Engineer: The target is a DUF2383 domain-containing protein from Siphonobacter: MDVSEQRQILNFLYAVCSDRHEQYQNAREEANESHLKEMFGNGERESRKMMEEIRTLLQELNLEWEEQSTLSGDLHNLWIDFRSKLSGHDSKAILDALCCAEEANLEKYQQEWQNNQSGEDRVQALISHHRDELKHSLEKLKTLTQDEASHLKLKL

The starting binder is a nanobody, numbered sequentially rather than by an antibody scheme: EVQLVESGGGLVQPGRSLTLSCAASGFTVGSFAMGWYRQAPGKQRELVAAIIGDLTAYADSVKGRFTISRDNAKNSIYLQMNSLRPEDTALYYCARLSWFTPRSYYDYWGQGTQVTVSS

In silico complex, binder last:
């Protein structure tokens, strides 16, 4: 197992968690309902904790933390446009966007878990722990999103 | 296996309209961020439109002229392009996006469909 590959995996997942932190922060700021603001705030704090866990492991393994690349200028403008469009949307639209983002986050963790099968056990344990947190978060979001659909199905 | 197949490109006159289609297989389009890229000769790829859930976003160069949409029943996304200009000439790619990650902005993309806007 190449030490450079483990450094790349951990720094990539740090970037994933940094993006996730912003996703939940934006959702919390735009939500109108207090229980959703609280839930999204928990996701924001969870993401920050996950970022700290990754930095701690990088330090313990003597691996450098890398400055994160940001979106290109065109992609950055699209991100700003997406953020501005969250304002004023109902809770379902915010939840749908978060579900899509969490699906992508989970896929990235699954890919990196596969990439590290012969790597350091502590890295694999961290990936598995974060993956379980993402699965739990995704199931919560899906349940909330499906309440309106389940209500309609019950009338049939 | 993930596949994305673009269609609907062609040669059109300035000011006219085209609709691009992208049929997806191997995943559900409604569960991921999707987008359209274009690449003009000698230029970098440019993401021009994206859709996630019911939210859409556009590059400044196409705002007000292009509309992205999704049809979950057909597992497809579309790009309606109105008021086409010669500078819209490019190879257009449908893509599944890595939402909000600095390392990768798209996981999968198609082979592209050519749009040429010329007199």
């Amino acid at each position: 197992m190449d030490v450079s590959e483990q450094r790349q995996i951990l720094n990539f997942l740090y970037a994933v968690c940094s993006d996730r932190h912003e996703q939940y922060q934006n959702a919390r700021e735009e939500a109108n309902e207090s229980h959703l603001k609280e839930m999204f705030g928990n996701g924001e704090r969870e993401s920050r904790k996950m970022m700290e866990e990754i930095r701690t492991l990088l330090q313990e393994l003597n691996l450098e933390w890398e400055e994160q690349s940001t979106l290109s200028g065109d992609l950055h403008n699209l991100w700003i446009d997406f953020r501005s469009k969250l304002s004023g949307h109902d809770s379902k639209a915010i939840l749908d966007a978060l579900c899509c983002a969490e699906e992508a986050n989970l896929e990235k963790y699954q890919q990196e878990w596969q990439n590290n099968q012969s790597g350091e056990d502590r890295v694999q344990a961290l990936i598995s722990h974060h993956r379980d947190e993402l699965k739990h978060s995704l199931e919560k979001l899906k349940t909330l999103t499906q309440d309106e659909a389940s209500h309609l199905k019950l009338k049939l | 296996e993930v596949q994305l197949v673009e269609s609907g490109g062609g040669l059109v006159q300035p000011g006219r309209s085209l609709t691009l289609s992208c049929a997806a297989s191997g995943f559900t389009v409604g569960s991921f961020a999707m987008g359209w890229y274009r690449q003009a000769p000698g230029k970098q790829r440019e993401l021009v439109a994206a859709i996630i859930g019911d939210l859409t976003a556009y590059a400044d160069s196409v705002k007000g002229r292009f509309t992205i949409s999704r049809d979950n029943a057909k597992n497809s996304i579309y790009l309606q392009m109105n008021s086409l200009r010669p500078e819209d000439t490019a190879l257009y790619y449908c893509a599944r996006l890595s939402w909000f990650t600095p390392r990768s902005y798209y996981d999968y993309w198609g082979q592209g469909t050519q749009v040429t806007v010329s007199s």

Where does it sit?

Analyst: All structures and binding changes here are computed, not measured. The site is mostly helical. The binder's CDR2 covers target Phe82, while CDR3 reaches target Gln23, Trp79 and Glu107.

Engineer: Binder Phe100, in CDR3, rests against target Gln23 and Trp79. Would the Phe100→Tyr variant be expected to bind less well than the starting design?

Analyst: Yes, weaker binding is predicted. No reliable pose emerges, but the added hydroxyl may be costly to bury.

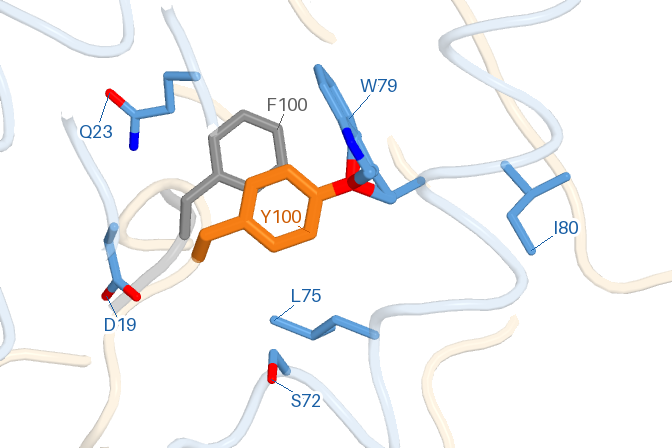
Phe100→Tyr, with the old side chain gray, the new one orange, and target residues including Gln23 and Trp79 blue. Only one of the repeated predictions is pictured each time, with dashes for its possible hydrogen bonds; a bond that most other predictions lack is treated as absent in the text.

Engineer: Binder Ser31, in CDR1, grazes target Cys100 and Glu103. Could Ser31→Arg cost the binder some of its predicted grip?

Analyst: No, the predicted grip stays about the same, and serine is kept. Arginine could in principle pair with the glutamate, but its placement is uncertain.

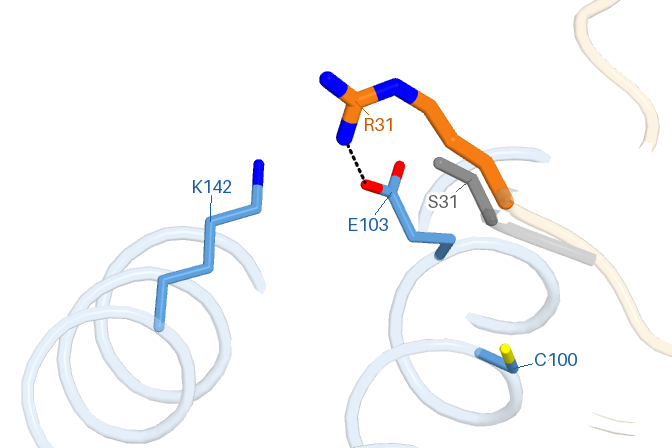
Ser31→Arg beside target Cys100, Glu103 and Lys142.

Engineer: How would Phe100→Lys, replacing the ring against target Gln23 and Trp79, change the interaction?

Analyst: It is predicted to weaken it. The pose is unresolved, though a flexible, charged chain is probably a poor substitute for a nonpolar ring.

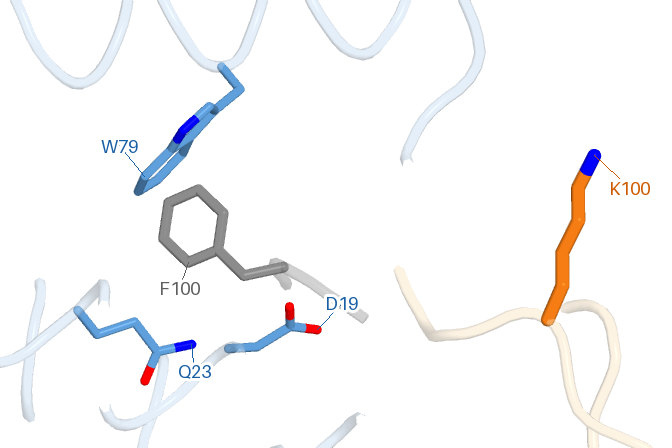
Phe100→Lys laid onto the earlier pose, with target Asp19, Gln23 and Trp79.

Engineer: Is Ser31→Leu favourable, at that light contact with target Cys100 and Glu103?

Analyst: No, it is predicted to be unfavourable. There is no dependable pose, but since arginine is tolerated, this spot beside an acid may prefer polar side chains.

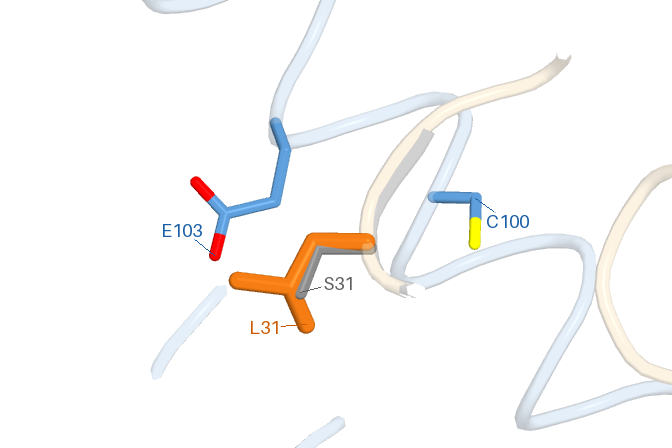
Ser31→Leu beside target Cys100 and Glu103.

Engineer: One variant combines Ser31→Asn, Leu55→Asn and Pro102→Asp. The serine skims target Cys100 and Glu103, the CDR2 leucine lies against target Phe82, Leu86 and His89, and the CDR3 proline brushes target Thr70. Is it predicted to bind more strongly?

Analyst: No, it appears comparable and is not kept. In a shifted pose, binder Asn31 meets target Glu103, Asn55 meets target Ala93, and Asp102 grazes target Ser72 and His76. Binder Asp54 gains a salt bridge to target Lys92, while binder Ala57 leaves target Asp81. Gains and losses may cancel.

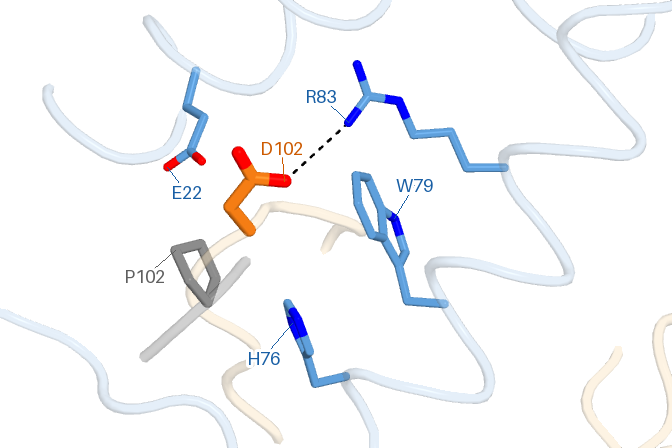
Pro102→Asp, with the old binder laid onto the new pose, near target His76 and Trp79.

Engineer: Binder Arg103, in CDR3, has no consistent target partner. Would weaker binding be expected from Arg103→Lys?

Analyst: Yes, weaker binding is expected, although the charge is preserved. The pose is uncertain, and the contacts do not explain the loss.

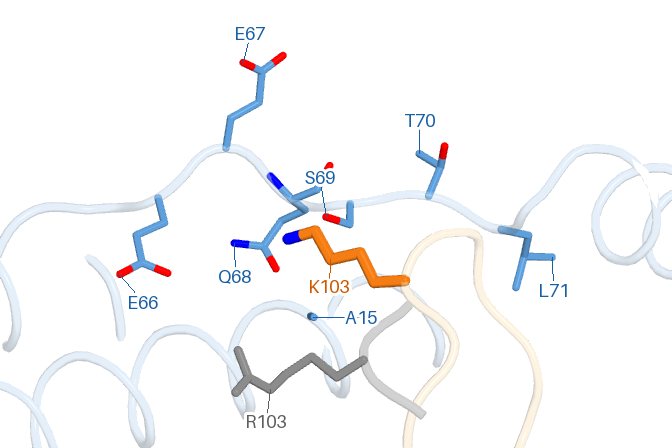
Arg103→Lys laid onto the earlier pose, near target Ala15, Glu66 and Glu67.

Engineer: Binder Trp99, in CDR3, presses against target Gln23, Trp79 and Ala101. Could Trp99→Ala cost some of the modelled grip?

Analyst: No, the predicted grip tightens, and this becomes the running best. The alanine only brushes target Gln23, but target Asp74 gains a salt bridge from binder Arg45 and a hydrogen bond from binder Tyr106. Removing the bulky ring may let the binder settle more comfortably.

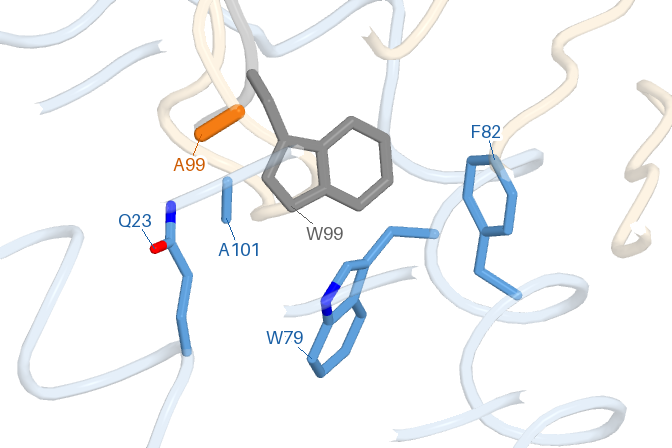
Trp99→Ala with target Gln23, Trp79, Phe82 and Ala101.

Engineer: With Ala99 in place, binder Phe100 lies against target Phe82. How would Phe100→Tyr change the interaction now?

Analyst: It is predicted to weaken it greatly, leaving no trustworthy pose. Added polarity again seems unwelcome on this ring.

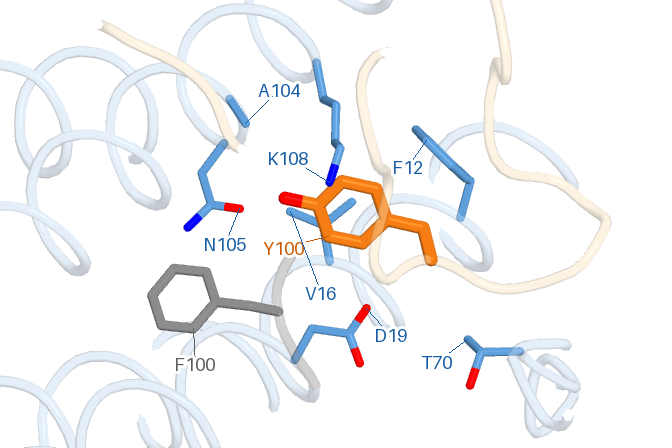
Phe100→Tyr laid onto the earlier pose, near target Phe12, Asp19 and Lys108.

Engineer: Binder Pro102 now rests on target Trp79. Is Pro102→Leu favourable?

Analyst: No, the prediction is unfavourable. The new contacts are unclear, but proline restricts the backbone and may help shape CDR3 in a way leucine cannot.

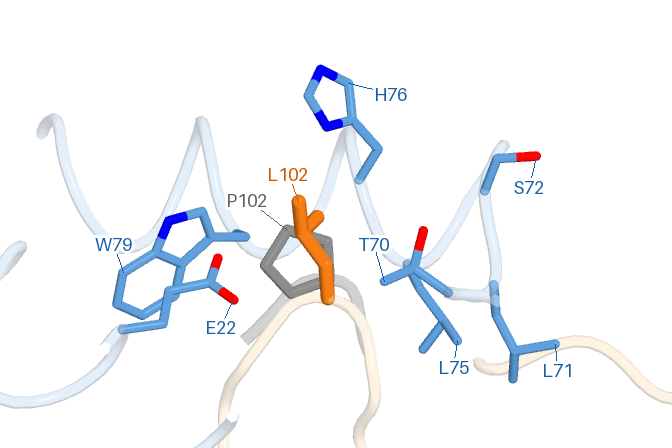
Pro102→Leu near target Thr70, Leu75 and Trp79.

Engineer: Consider Gly53→Pro, Phe100→Tyr and Tyr105→Ser together. The CDR2 glycine skims target Asp96 and Cys100, while in CDR3 the phenylalanine meets target Phe82 and the tyrosine target Phe12. Is stronger binding predicted?

Analyst: No, predicted binding is far weaker, with no reliable pose. Phe100→Tyr alone already carries a large penalty, so the other replacements cannot be judged.

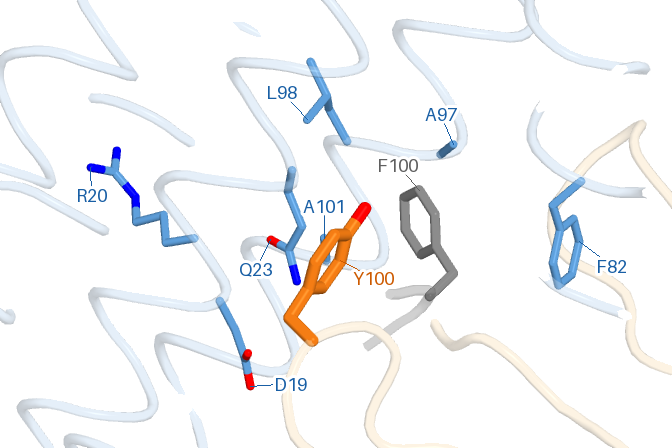
Phe100→Tyr in the combined variant, laid onto the earlier pose, near target Gln23, Phe82 and Ala97.

Engineer: Binder Arg96, in CDR3, forms a salt bridge with target Glu107. Would the Arg96→Gly variant be expected to bind less well than the running best?

Analyst: Yes, much weaker binding is predicted. The pose is unresolved, but glycine cannot supply that charge pair and may also loosen the loop.

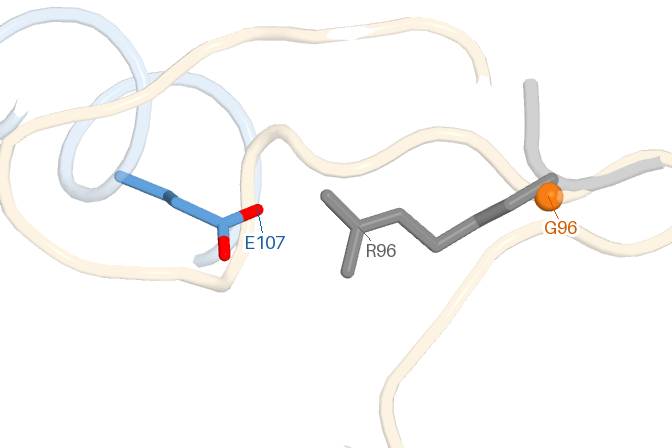
Arg96→Gly laid onto the earlier pose, with target Glu107.

Engineer: In CDR2, Ile52 contacts target Phe82, Ala97 and Cys100, and Ala57 contacts target Asp81 and Phe82. In CDR3, Ser98 has a backbone hydrogen bond to target Lys108. Could Ile52→Val, Ala57→Val and Ser98→Asp together cost some of the computed grip?

Analyst: No, the predicted grip tightens greatly, and all three join Ala99 in the running best. Binder Asp98 forms a salt bridge with target Lys108. Both valines touch target Phe82, with Val52 also on target Cys100 and Val57 on target Lys85. Elsewhere, binder Asp54 pairs with target Lys92, while binder Tyr58 and Lys63 lose their links to target Asp81. Better charge matching may contribute, but this variant cannot apportion the credit.

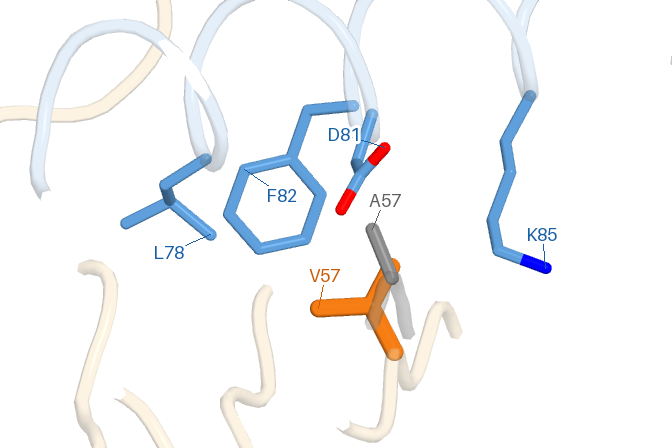
Ala57→Val with target Leu78, Asp81, Phe82 and Lys85.

Engineer: Binder Gly30, in CDR1, just reaches target Cys100. How would Gly30→Pro change the interaction?

Analyst: It is expected to weaken it. The light contact persists, but binder Phe100 loses a backbone hydrogen bond to target Gln23, and binder Arg103 and Ser104 leave target Ala15 and Leu71, respectively. Stiffening CDR1 may disturb CDR3.

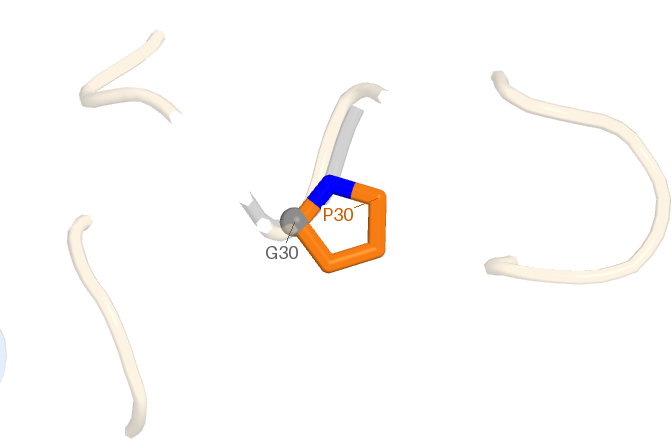
Gly30→Pro, with no target residue close enough to draw.

Engineer: Binder Leu55 now only grazes target Phe82 and Leu86. Is Leu55→Ile favourable?

Analyst: Yes, it is predicted to be favourable and joins the running best. Isoleucine nestles against target Phe82, Lys85 and Ala93, perhaps because branching nearer the backbone suits this surface. Binder Val57 gains contact with target Leu78, and binder Pro102 with target Thr70, although some contacts lapse, including binder Val52 with target Cys100.

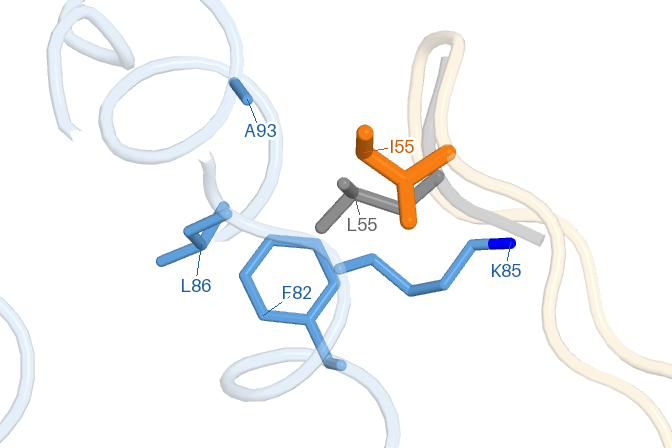
Leu55→Ile with target Phe82, Lys85, Leu86 and Ala93.

Engineer: Binder Asp98 pairs with target Lys108. Is the Asp98→Ser variant predicted to bind more strongly?

Analyst: No, it is predicted to bind far more weakly. Serine only brushes target Ala104 and Lys108, and the pose shifts. Despite new CDR2 contacts, binder Phe100 and Thr101 lose their hydrogen bonds to target Gln23 and Asp19. This reversal isolates the aspartate and suggests that its salt bridge holds CDR3 in position.

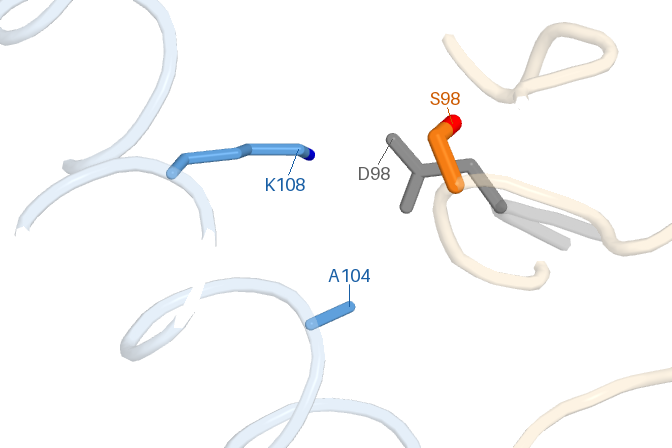
Asp98→Ser beside target Ala104 and Lys108.

Engineer: Binder Arg96 pairs with target Glu107. Binder Phe100 touches target Gln23, Trp79 and Ala97, with a backbone hydrogen bond to the glutamine, and binder Thr101 hydrogen-bonds to target Asp19. Would Arg96→Tyr, Phe100→Tyr and Thr101→Asp together be expected to give weaker binding?

Analyst: Yes, far weaker binding is expected, with no dependable pose. A lost salt bridge, an added hydroxyl and an acid facing target Asp19 could each contribute.

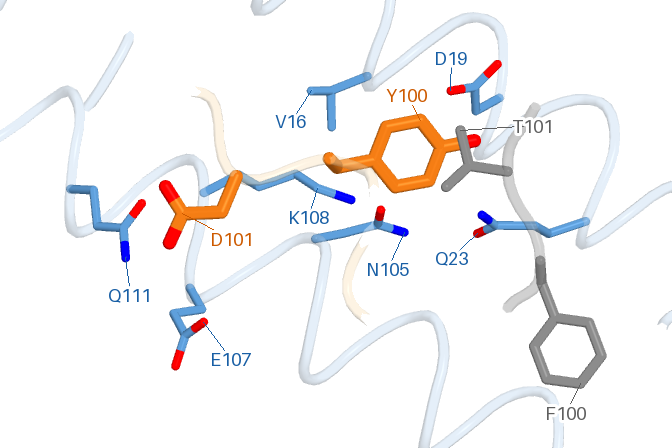
Phe100→Tyr and Thr101→Asp laid onto the earlier pose, near target Asp19, Gln23 and Glu107.

Engineer: Which design comes out best overall?

Analyst: The one carrying Ile52→Val, Leu55→Ile, Ala57→Val, Ser98→Asp and Trp99→Ala. It is predicted to bind far better than the start, with a confidently modelled interface. Its sequence is: EVQLVESGGGLVQPGRSLTLSCAASGFTVGSFAMGWYRQAPGKQRELVAAIVGDITVYADSVKGRFTISRDNAKNSIYLQMNSLRPEDTALYYCARLDAFTPRSYYDYWGQGTQVTVSS

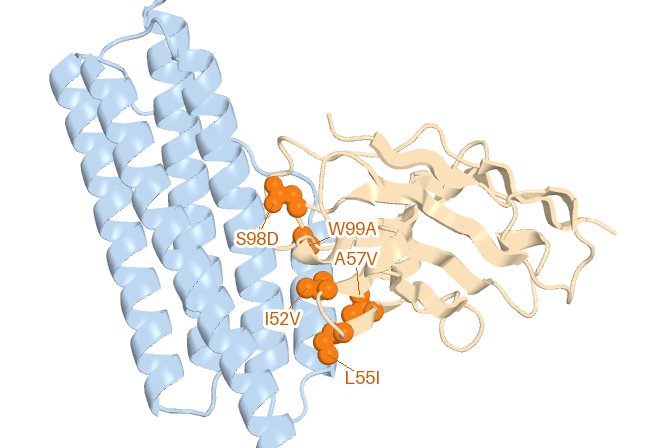
The final complex, with the target pale blue, the binder pale orange, and side chains that differ from the start as orange spheres.

Engineer: What does this target want from a binder?

Analyst: The predictions favour complementary charges in CDR3: arginine at binder position 96 for target Glu107, and aspartate at 98 for target Lys108. They favour small alanine over tryptophan at 99, and phenylalanine at 100, against target Gln23, Trp79 and Ala97. In the final model, binder Thr101 and Arg103 also engage target Asp19, while binder Tyr105 and Tyr106 cover target Phe12.

In CDR2, they favour branched nonpolar side chains at 52, 55 and 57 over the patch around target Leu78 and Phe82, though only Ile55 is assessed alone.

They disfavour tyrosine or lysine at binder position 100, leucine at 31 or 102, proline at 30, lysine at 103, and giving up the salt bridge at either 96 or 98.